# Redesigning a minibinder against a Nitriliruptor sigma factor

The target was a sigma factor from Nitriliruptor, possibly a single domain of the protein.

Target sequence: MSRQEDRNDELLIAVGAGDHQALTILYGHVAGIVYANILRALHDGSRADTVTEEAFFEVWRRASRFDPSRTPAVIWILDLAHQLAAEHNRYDDARAAARPQGPGGGPQEPDDGPKEPGDGRRTTSASV

Starting minibinder: MAVIRILLRLLKRHFEKGDPPTVAKYFFSPDDDDGFEKLRSLLKEAGEDDVAEALEEFEEDPSEETFEAVREAVSAAADRID

Co-folded model of the target and the binder:
């Protein structure tokens, strides 16, 4: 039977034909991998969620152009996601200065990493 | 997570933070009419006909009025899913 990569290729081909259920299944298979890669690039969970969602819209929009003989579906999707992450970095570079980190800083006991914006409401990101 | 929720959050983000010509270019590529057809079809299958109709009007006339109509329709749809 097909490997998981072959199943993702078939799902992406079906997405290109307009099958939104295939997109739901494909999202369940690969969104975690996409998120983890983008989190390493952005260092911000809320922005990584946003980029992951935008990446899957671009997948849905452009899947008819996917050629499985050239690129596996997962790599094709990751390329789109990294492209979007680069756009997000241009707009948010100035806000990274809030972190009190310097090169060669001593070890510290991490509790939670960078402080999320305060939320007087639900725990999901307050400004989005 | 259902694809319709992702689409509605994406639409809400763009229509809250963008402007009519920028958002129109993003969603209505002249080289790829299939993208808008897939978007409209998904919205209608999910029962979000009001959003689909507002988007069609915005595509035909990307003005502040049609832009606001999409923003309102998307906000209402997002509240129902919440």
């Amino acid at each position: 039977m097909s490997r998981q990569e072959d199943r993702n290729d078939e799902l992406l081909i079906a997405v290109g034909a307009g099958d939104h259920q295939a997109l739901t299944i494909l999202y369940g298979h690969v969104a975690g991998i996409v998120y983890a890669n983008i989190l390493r690039a952005l260092h911000d969970g809320s922005r990584a969620d946003t980029v992951t969602e935008e990446a899957f819209f671009e997948v849905w929009r452009r899947a008819s152009r996917f050629d499985p003989s050239r690129t596996p579906a997962v790599i094709w999707i990751l390329d789109l996601a990294h492209q979007l992450a680069a756009e997000h970095n241009r707009y948010d570079d100035a806000r990274a200065a809030a972190r009190p980190q310097g090169p060669g800083g001593g070890p510290q006991e991490p509790d939670d990493g960078p402080k999320e914006p305060g939320d007087g409401r639900r725990t999901t990101s307050a400004s989005v | 997570m259902a694809v319709i929720r992702i689409l509605l959050r994406l639409l809400k983000r763009h229509f809250e933070k963008g402007d009519p010509p920028t958002v129109a270019k993003y969603f209505f590529s002249p080289d790829d009419d299939d993208g808008f057809e897939k978007l409209r079809s998904l919205l209608k299958e999910a029962g979000e006909d009001d959003v689909a109709e507002a988007l069609e009007e915005f595509e035909e006339d990307p003005s502040e009025e049609t832009f606001e109509a999409v923003r309102e329709a998307v906000s209402a749809a997002a509240d129902r899913i919440d």

All structures and binding outcomes described here were computational predictions, and none came from an experiment.

## 1. Y26L and D32Q

Together, Y26L and D32Q were predicted to be damaging. In the parent, the best design so far, Tyr26 of the second helix lay against target Phe57 and made a backbone hydrogen bond to target Arg61, while the loop residue Asp32 only grazed target Arg61 and Arg65. The candidate could not be placed reliably on the target. Losing the aromatic ring may have mattered, but the two replacements could not be judged separately, and neither was kept.

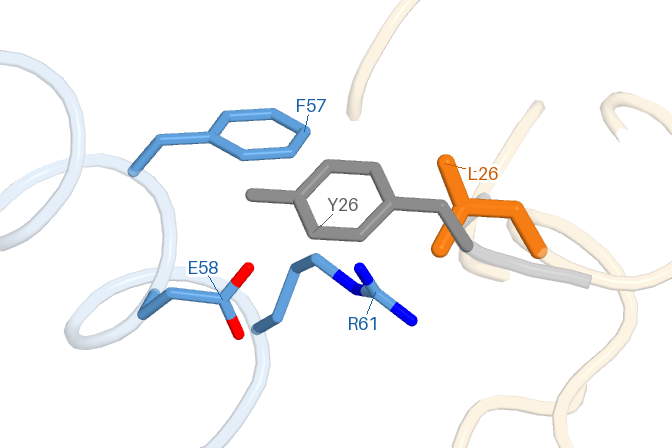
Y26L near target Phe57, Glu58 and Arg61, with the old side chain in gray, the new one in orange and target residues in blue. Throughout, dashed lines are the polar contacts of just the one model drawn; the discussion ignores those that don't recur across predictions.

## 2. E45Q

E45Q was computed to be neutral. Binder Glu45, in the third helix, hydrogen-bonded to target His20, and glutamine did the same. An amide can accept a hydrogen bond much as a carboxylate can, so the charge was probably dispensable. The parent stayed as it was.

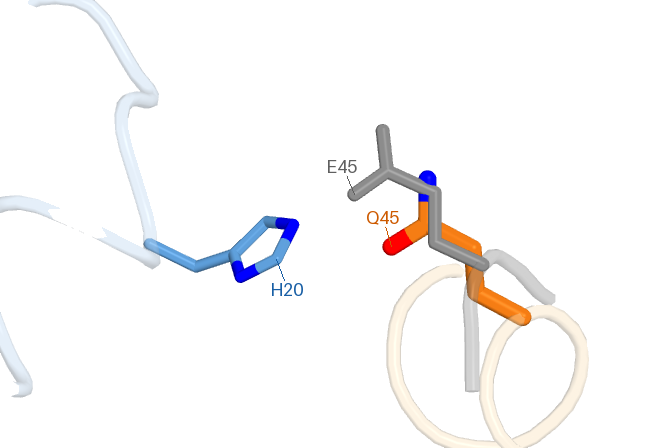
E45Q beside target His20.

## 3. I6L

The replacement I6L was predicted to be tolerated. Ile6, in the binder's first helix, rested against target Tyr27 and Glu53. Leucine kept those neighbors and also reached target Phe56, while binder His14 gained a hydrogen bond to target Glu54. These additions brought no appreciable benefit, and isoleucine was retained.

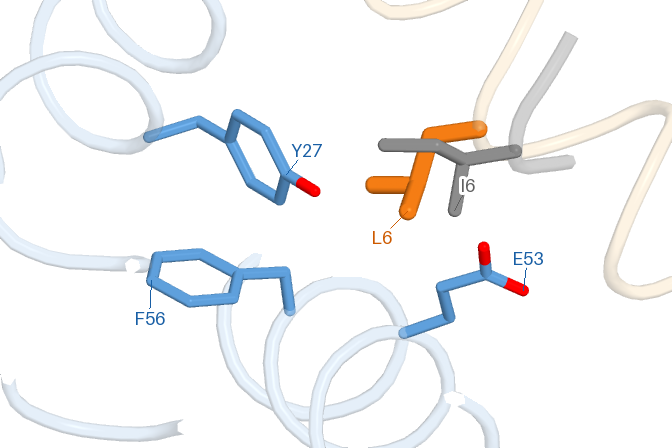
I6L among target Tyr27, Glu53 and Phe56.

## 4. I6L and D32E

Pairing I6L with D32E also left predicted binding essentially unchanged. This time binder Leu6 met only target Tyr27 and Glu53, as isoleucine had. Glu32 kept the loop's negative charge but merely brushed target Arg65, so its extra length found no firm partner. Neither replacement was carried forward.

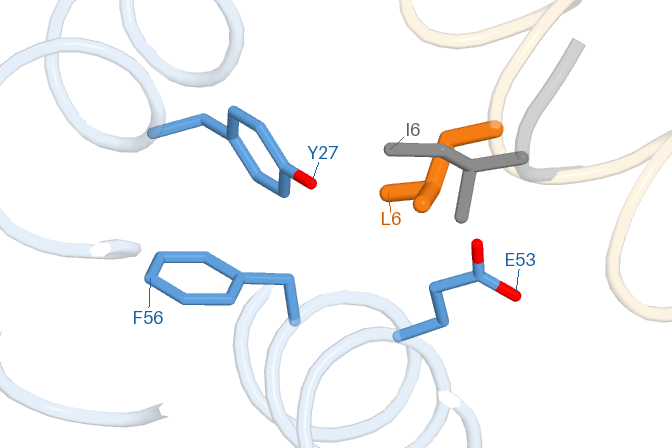
I6L with target Tyr27, Glu53 and Phe56.

## 5. L10N

L10N was predicted to be advantageous. Leu10, in the binder's first helix, lay against target Glu54 and Phe57, and asparagine touched the same residues. Elsewhere, binder Lys38 gained a backbone hydrogen bond to target Trp60. A compact polar side chain may sit more comfortably than leucine beside a carboxylate, although the local contacts did not explain the gain. This candidate became the parent.

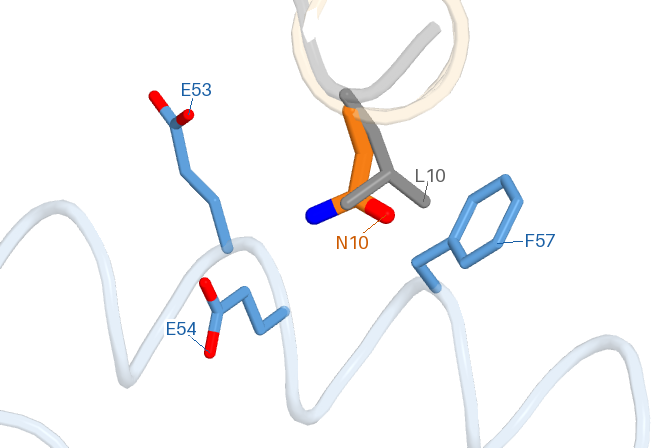
L10N next to target Glu53, Glu54 and Phe57.

## 6. R13E

The charge reversal R13E was predicted to be tolerated. Arg13, in the binder's first helix, leaned on target Thr50 and formed a salt bridge with target Glu53. Glutamate lost the bridge and scarcely reached Thr50. Meanwhile, binder His14 and Thr22 both came against target Tyr91, the histidine adding a hydrogen bond. Either these contacts compensated or the bridge had been worth little. Arg13 remained.

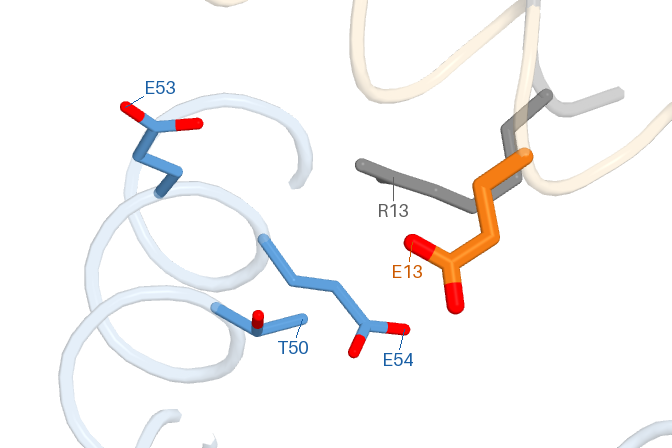
R13E near target Thr50, Glu53 and Glu54.

## 7. D34G and K38L

The combination of D34G and K38L was computed to be unfavorable. Both positions lay in the binder's third helix. Asp34 had made only a glancing contact with target Ser64, whereas Lys38 had rested on target Trp60 and hydrogen-bonded to its backbone. No dependable binding arrangement emerged for the candidate. Leucine cannot donate a side-chain hydrogen bond, and glycine tends to loosen a helix, so either could have contributed. Both were discarded.

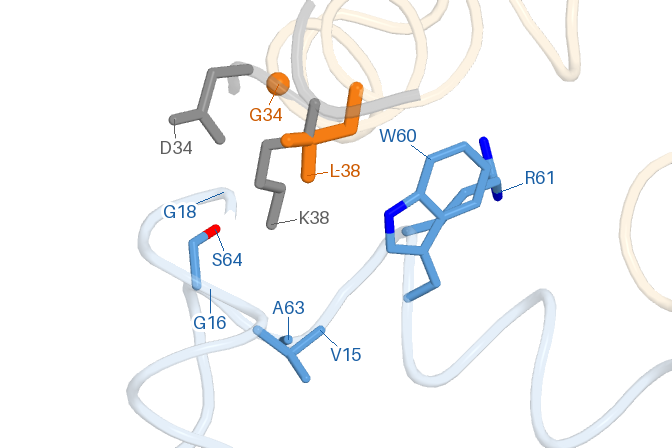
K38L and D34G with target Val15, Gly16, Trp60 and Ser64.

## 8. K38R

K38R was predicted to be strongly advantageous. Binder Lys38 had engaged target Trp60. Arginine preserved those interactions, settled against target Gly16 and added hydrogen bonds to the backbones of target Val15 and Gly16. Its flat guanidinium group donates hydrogen bonds in several directions, which probably let it join backbone carbonyls from separate target helices.

Binder Tyr26 lost its backbone hydrogen bond to target Arg61, but the single replacement was a large net gain and entered the parent.

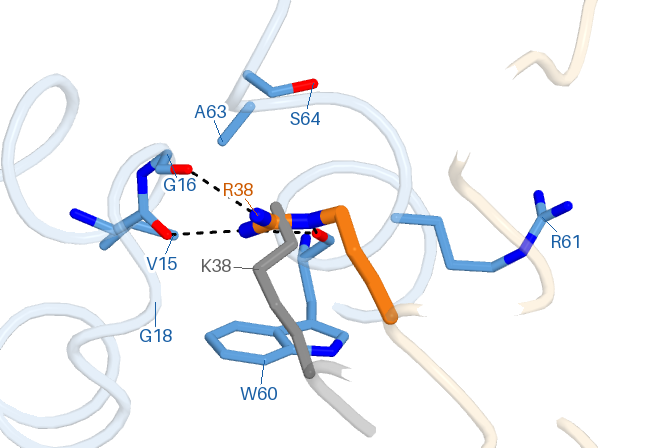
K38R with target Val15, Gly16, Gly18 and Trp60.

## 9. A2M and L7M

A2M and L7M, both in the binder's first helix, were jointly computed to be favorable. Ala2 had made no lasting contact, whereas Met2 reached target Thr24 and Tyr27. Leu7 had touched target Phe57, and Met7 extended to target Trp60 as well. Binder Ile6 traded target Glu53 for Phe57, and binder Glu45 lost its hydrogen bond to target His20.

Long, flexible methionines can mold themselves around aromatic rings, which plausibly improved coverage of this surface. Their individual contributions were unresolved, and both were carried forward.

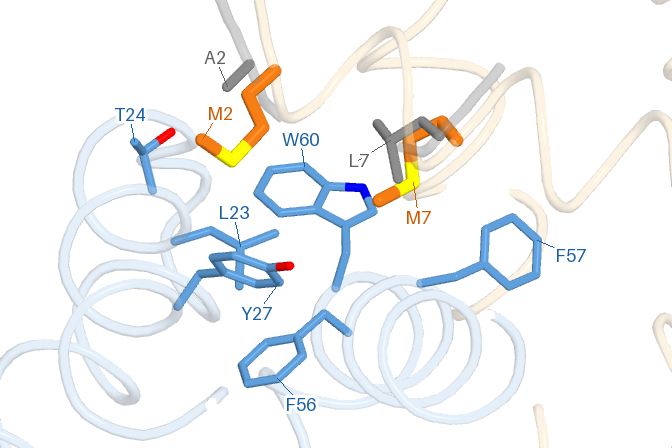
L7M and A2M against target Thr24, Tyr27, Phe57 and Trp60.

## 10. N10R

N10R was predicted to be damaging. Binder Asn10 had sat against target Glu54 and Phe57. Arginine kept those contacts and formed salt bridges with target Glu53 and Glu54, but the binder shifted on the target. Binder Ile6 moved from target Phe57 back to Glu53, and binder Glu45 came against target His20.

Accommodating the long side chain may have cost more in overall fit than the new charge pairs returned. Asn10 stayed.

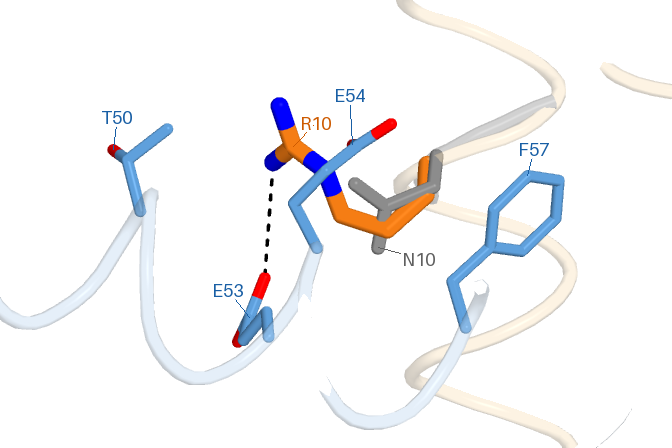
N10R with target Glu53, Glu54 and Phe57, the old binder superimposed on the new pose.

## 11. D32E and R38F

D32E with R38F was computed to be strongly unfavorable. Binder Asp32 had by now formed a salt bridge with target Arg61, which Glu32 reduced to simple contact. Phe38 lay against target Gly18, Asp19, His20 and Trp60 but made none of the arginine's hydrogen bonds.

The binder shifted, and although its Tyr26 gained hydrogen bonds to target Arg61, its Ile6, Asp34 and Leu42 lost their respective contacts with target Phe57, Ser64 and Trp60. Removing Arg38 was the likelier cause, since D32E had been tolerated in an earlier pairing, though on a different parent. The candidate was dropped.

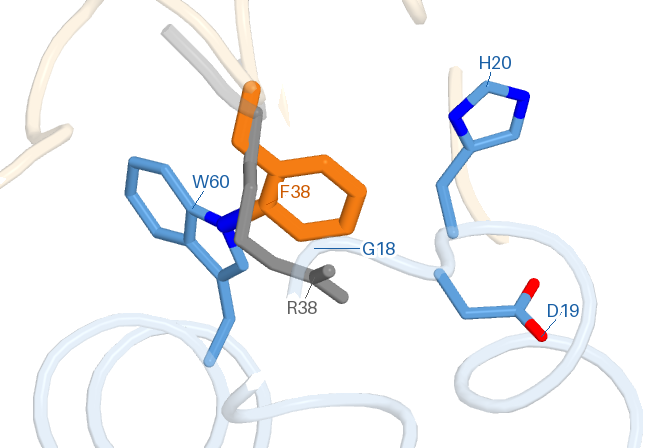
R38F with target Gly18, Asp19, His20 and Trp60, the old binder superimposed on the new pose.

## 12. Y26V and R38Y

Y26V and R38Y together were predicted to be severely damaging. In this parent, binder Tyr26 lay against target Glu58 and hydrogen-bonded to it, while binder Arg38 held the backbones of target Val15, Gly16 and Trp60. The candidate's position on the target was too uncertain to assign contacts. Valine lacks tyrosine's reach and hydroxyl, and a phenol is a poor substitute for guanidinium, so both sites may have suffered. The parent was retained.

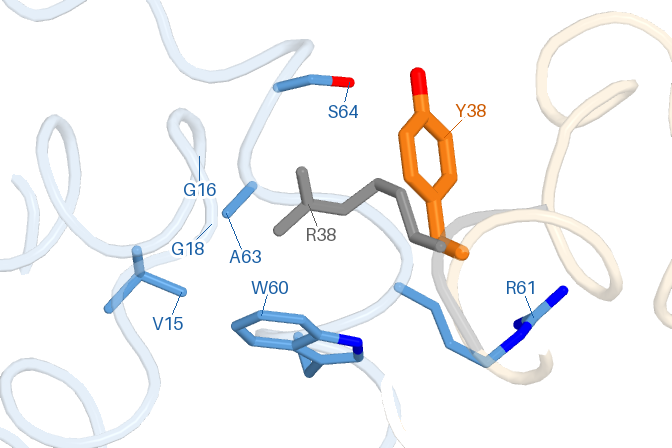
R38Y near target Val15, Gly16 and Trp60, with the variant superimposed on the earlier design's pose.

## 13. Y26K and D34T

The pair Y26K and D34T was computed to be unfavorable. Binder Lys26 abandoned the tyrosine's partner, target Glu58, for a salt bridge with target Glu87. Binder Thr34 hydrogen-bonded to target Arg65, where aspartate had bonded to target Ser64.

Binder His14, Asp32 and Gly35 also gained polar interactions with target Glu54, Arg65 and Arg61, respectively, while binder Ile6 lost target Phe57. Such exposed polar contacts compete with water and may not have repaid the lost packing. Neither replacement was kept.

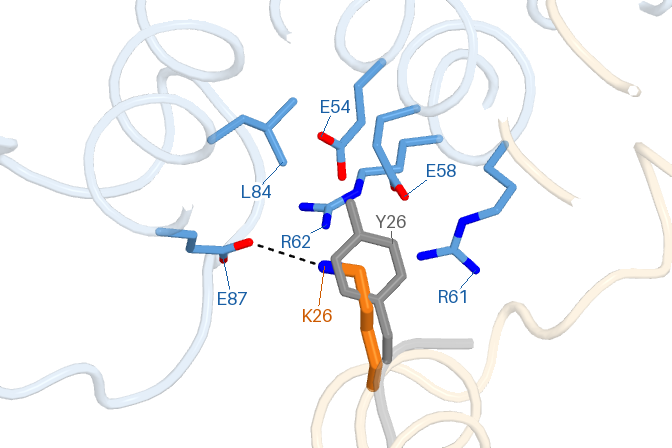
Y26K near target Glu58, Arg61 and Glu87.

## 14. D34K

On its own, D34K was predicted to be damaging. Binder Asp34 had hydrogen-bonded to target Ser64, which lysine hardly touched. Binder Ile6 again slipped from target Phe57 to Glu53, although binder Glu45 regained its hydrogen bond to target His20. A short hydrogen-bond acceptor probably suited this site better than a long cation, particularly with target Arg61 and Arg65 nearby. Asp34 was retained.

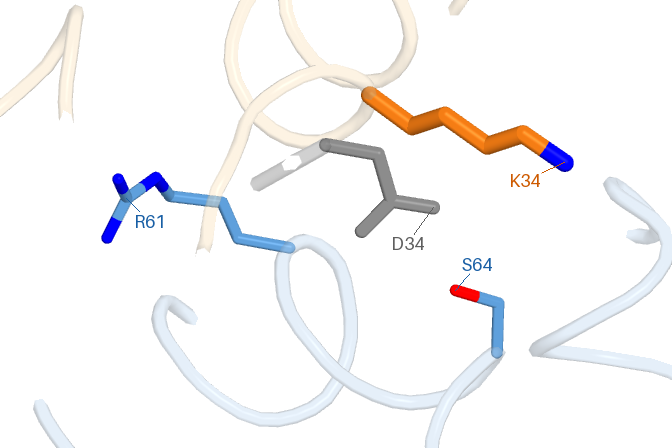
D34K beside target Arg61 and Ser64.

## 15. I6L and H14F

I6L combined with H14F was predicted to be tolerated. In the binder's first helix, Leu6 kept target Phe57 but exchanged target Tyr27 for Phe56. His14 had only skimmed target Glu54 and Phe57, while Phe14 rested on Phe57. The extra aromatic contact yielded no net advantage, and position 6 again seemed indifferent between the two isomers. The parent was unchanged.

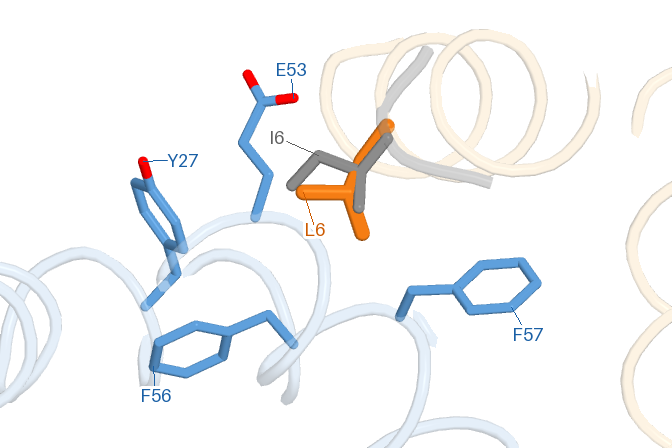
I6L among target Tyr27, Glu53, Phe56 and Phe57.

## 16. A46F and D82N

A46F and D82N were together predicted to be advantageous. Ala46, in the binder's third helix, had no persistent target contact, but phenylalanine reached target His20. The binder's terminal residue 82 made no steady contact as either aspartate or asparagine. Binder Ile6 added target Phe56, and binder Glu45 recovered its hydrogen bond to His20.

The new ring against the histidine was the more obvious explanation, though removing a negative charge could also have helped. Both replacements entered the parent.

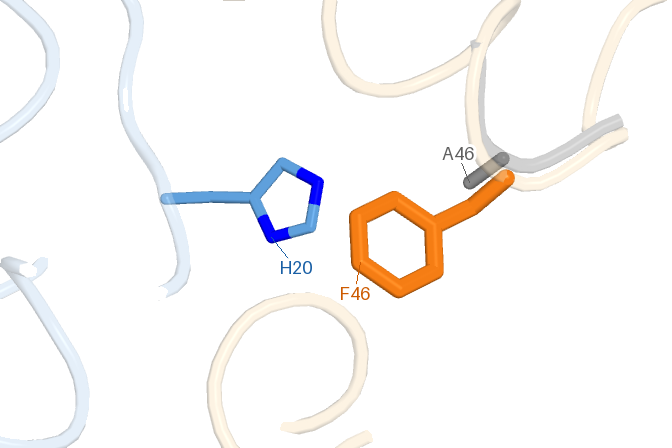
A46F beside target His20.

## 17. N10G and K17S

N10G with K17S was computed to be about neutral. Binder Asn10 had rested on target Phe57, whereas glycine made only marginal contact with it and target Glu54. Binder Lys17 had grazed target Tyr91, and serine lay against that loop residue, hydrogen-bonding through both backbone and side chain.

Binder Arg13 left target Thr50 and gained a salt bridge with target Glu54, to which binder His14 also hydrogen-bonded. Gains and losses may have canceled, and the parent was kept.

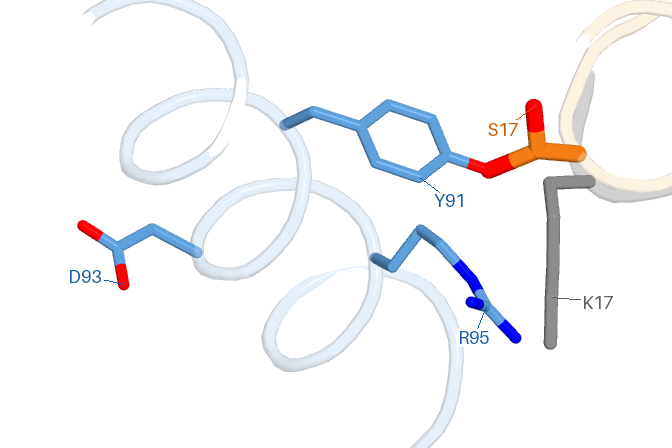
K17S near target Tyr91, Asp93 and Arg95.

## The final design

The best design was candidate 16, carrying A2M, L7M, L10N, K38R, A46F and D82N. It was predicted to bind far better than the starting minibinder, with a confidently modelled interface.

Final sequence: MMVIRIMLRNLKRHFEKGDPPTVAKYFFSPDDDDGFERLRSLLKEFGEDDVAEALEEFEEDPSEETFEAVREAVSAAADRIN

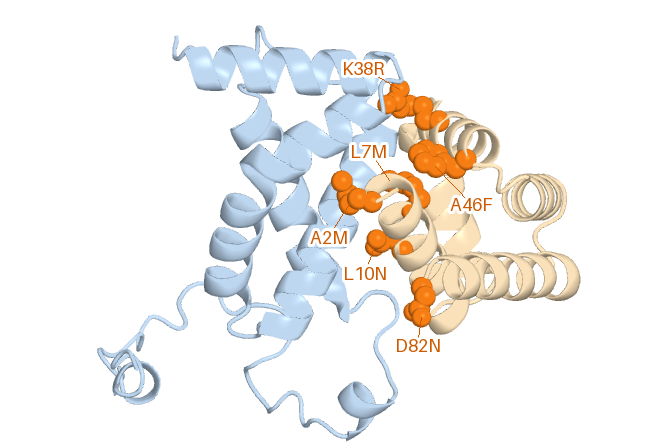
The whole final complex, with the target in pale blue, the binder in pale orange and the side chains that differ from the start as orange spheres.

## What the predictions favored for this target

The clearest preference was for arginine at binder position 38, resting on target Trp60 and hydrogen-bonding to the backbones of target Val15, Gly16 and Trp60. It was computed to be far better than lysine, and every candidate with leucine or an aromatic there lost ground, though each carried a second replacement.

The predictions also favored nonpolar coverage of the target's rings. Binder Met2, Ile6 and Met7 spread across target Tyr27, Phe56, Phe57 and Trp60, with leucine acceptable at position 6. Binder Leu11, Phe27 and Leu39 also met Phe57, while binder Val3, Leu42 and Phe46 gathered around target His20.

Binder position 10 did best with a small residue: asparagine improved on leucine, and glycine was tolerated alongside K17S. Aspartate suited position 34, near target Ser64. Tyr26 seemed worth preserving, although it was never replaced alone, while the charges at positions 13 and 45 appeared negotiable.

The things to avoid were long cations at binder positions 10 and 34, loss of Arg38, and salt bridges gained at the expense of existing packing, which accompanied poorer predicted binding.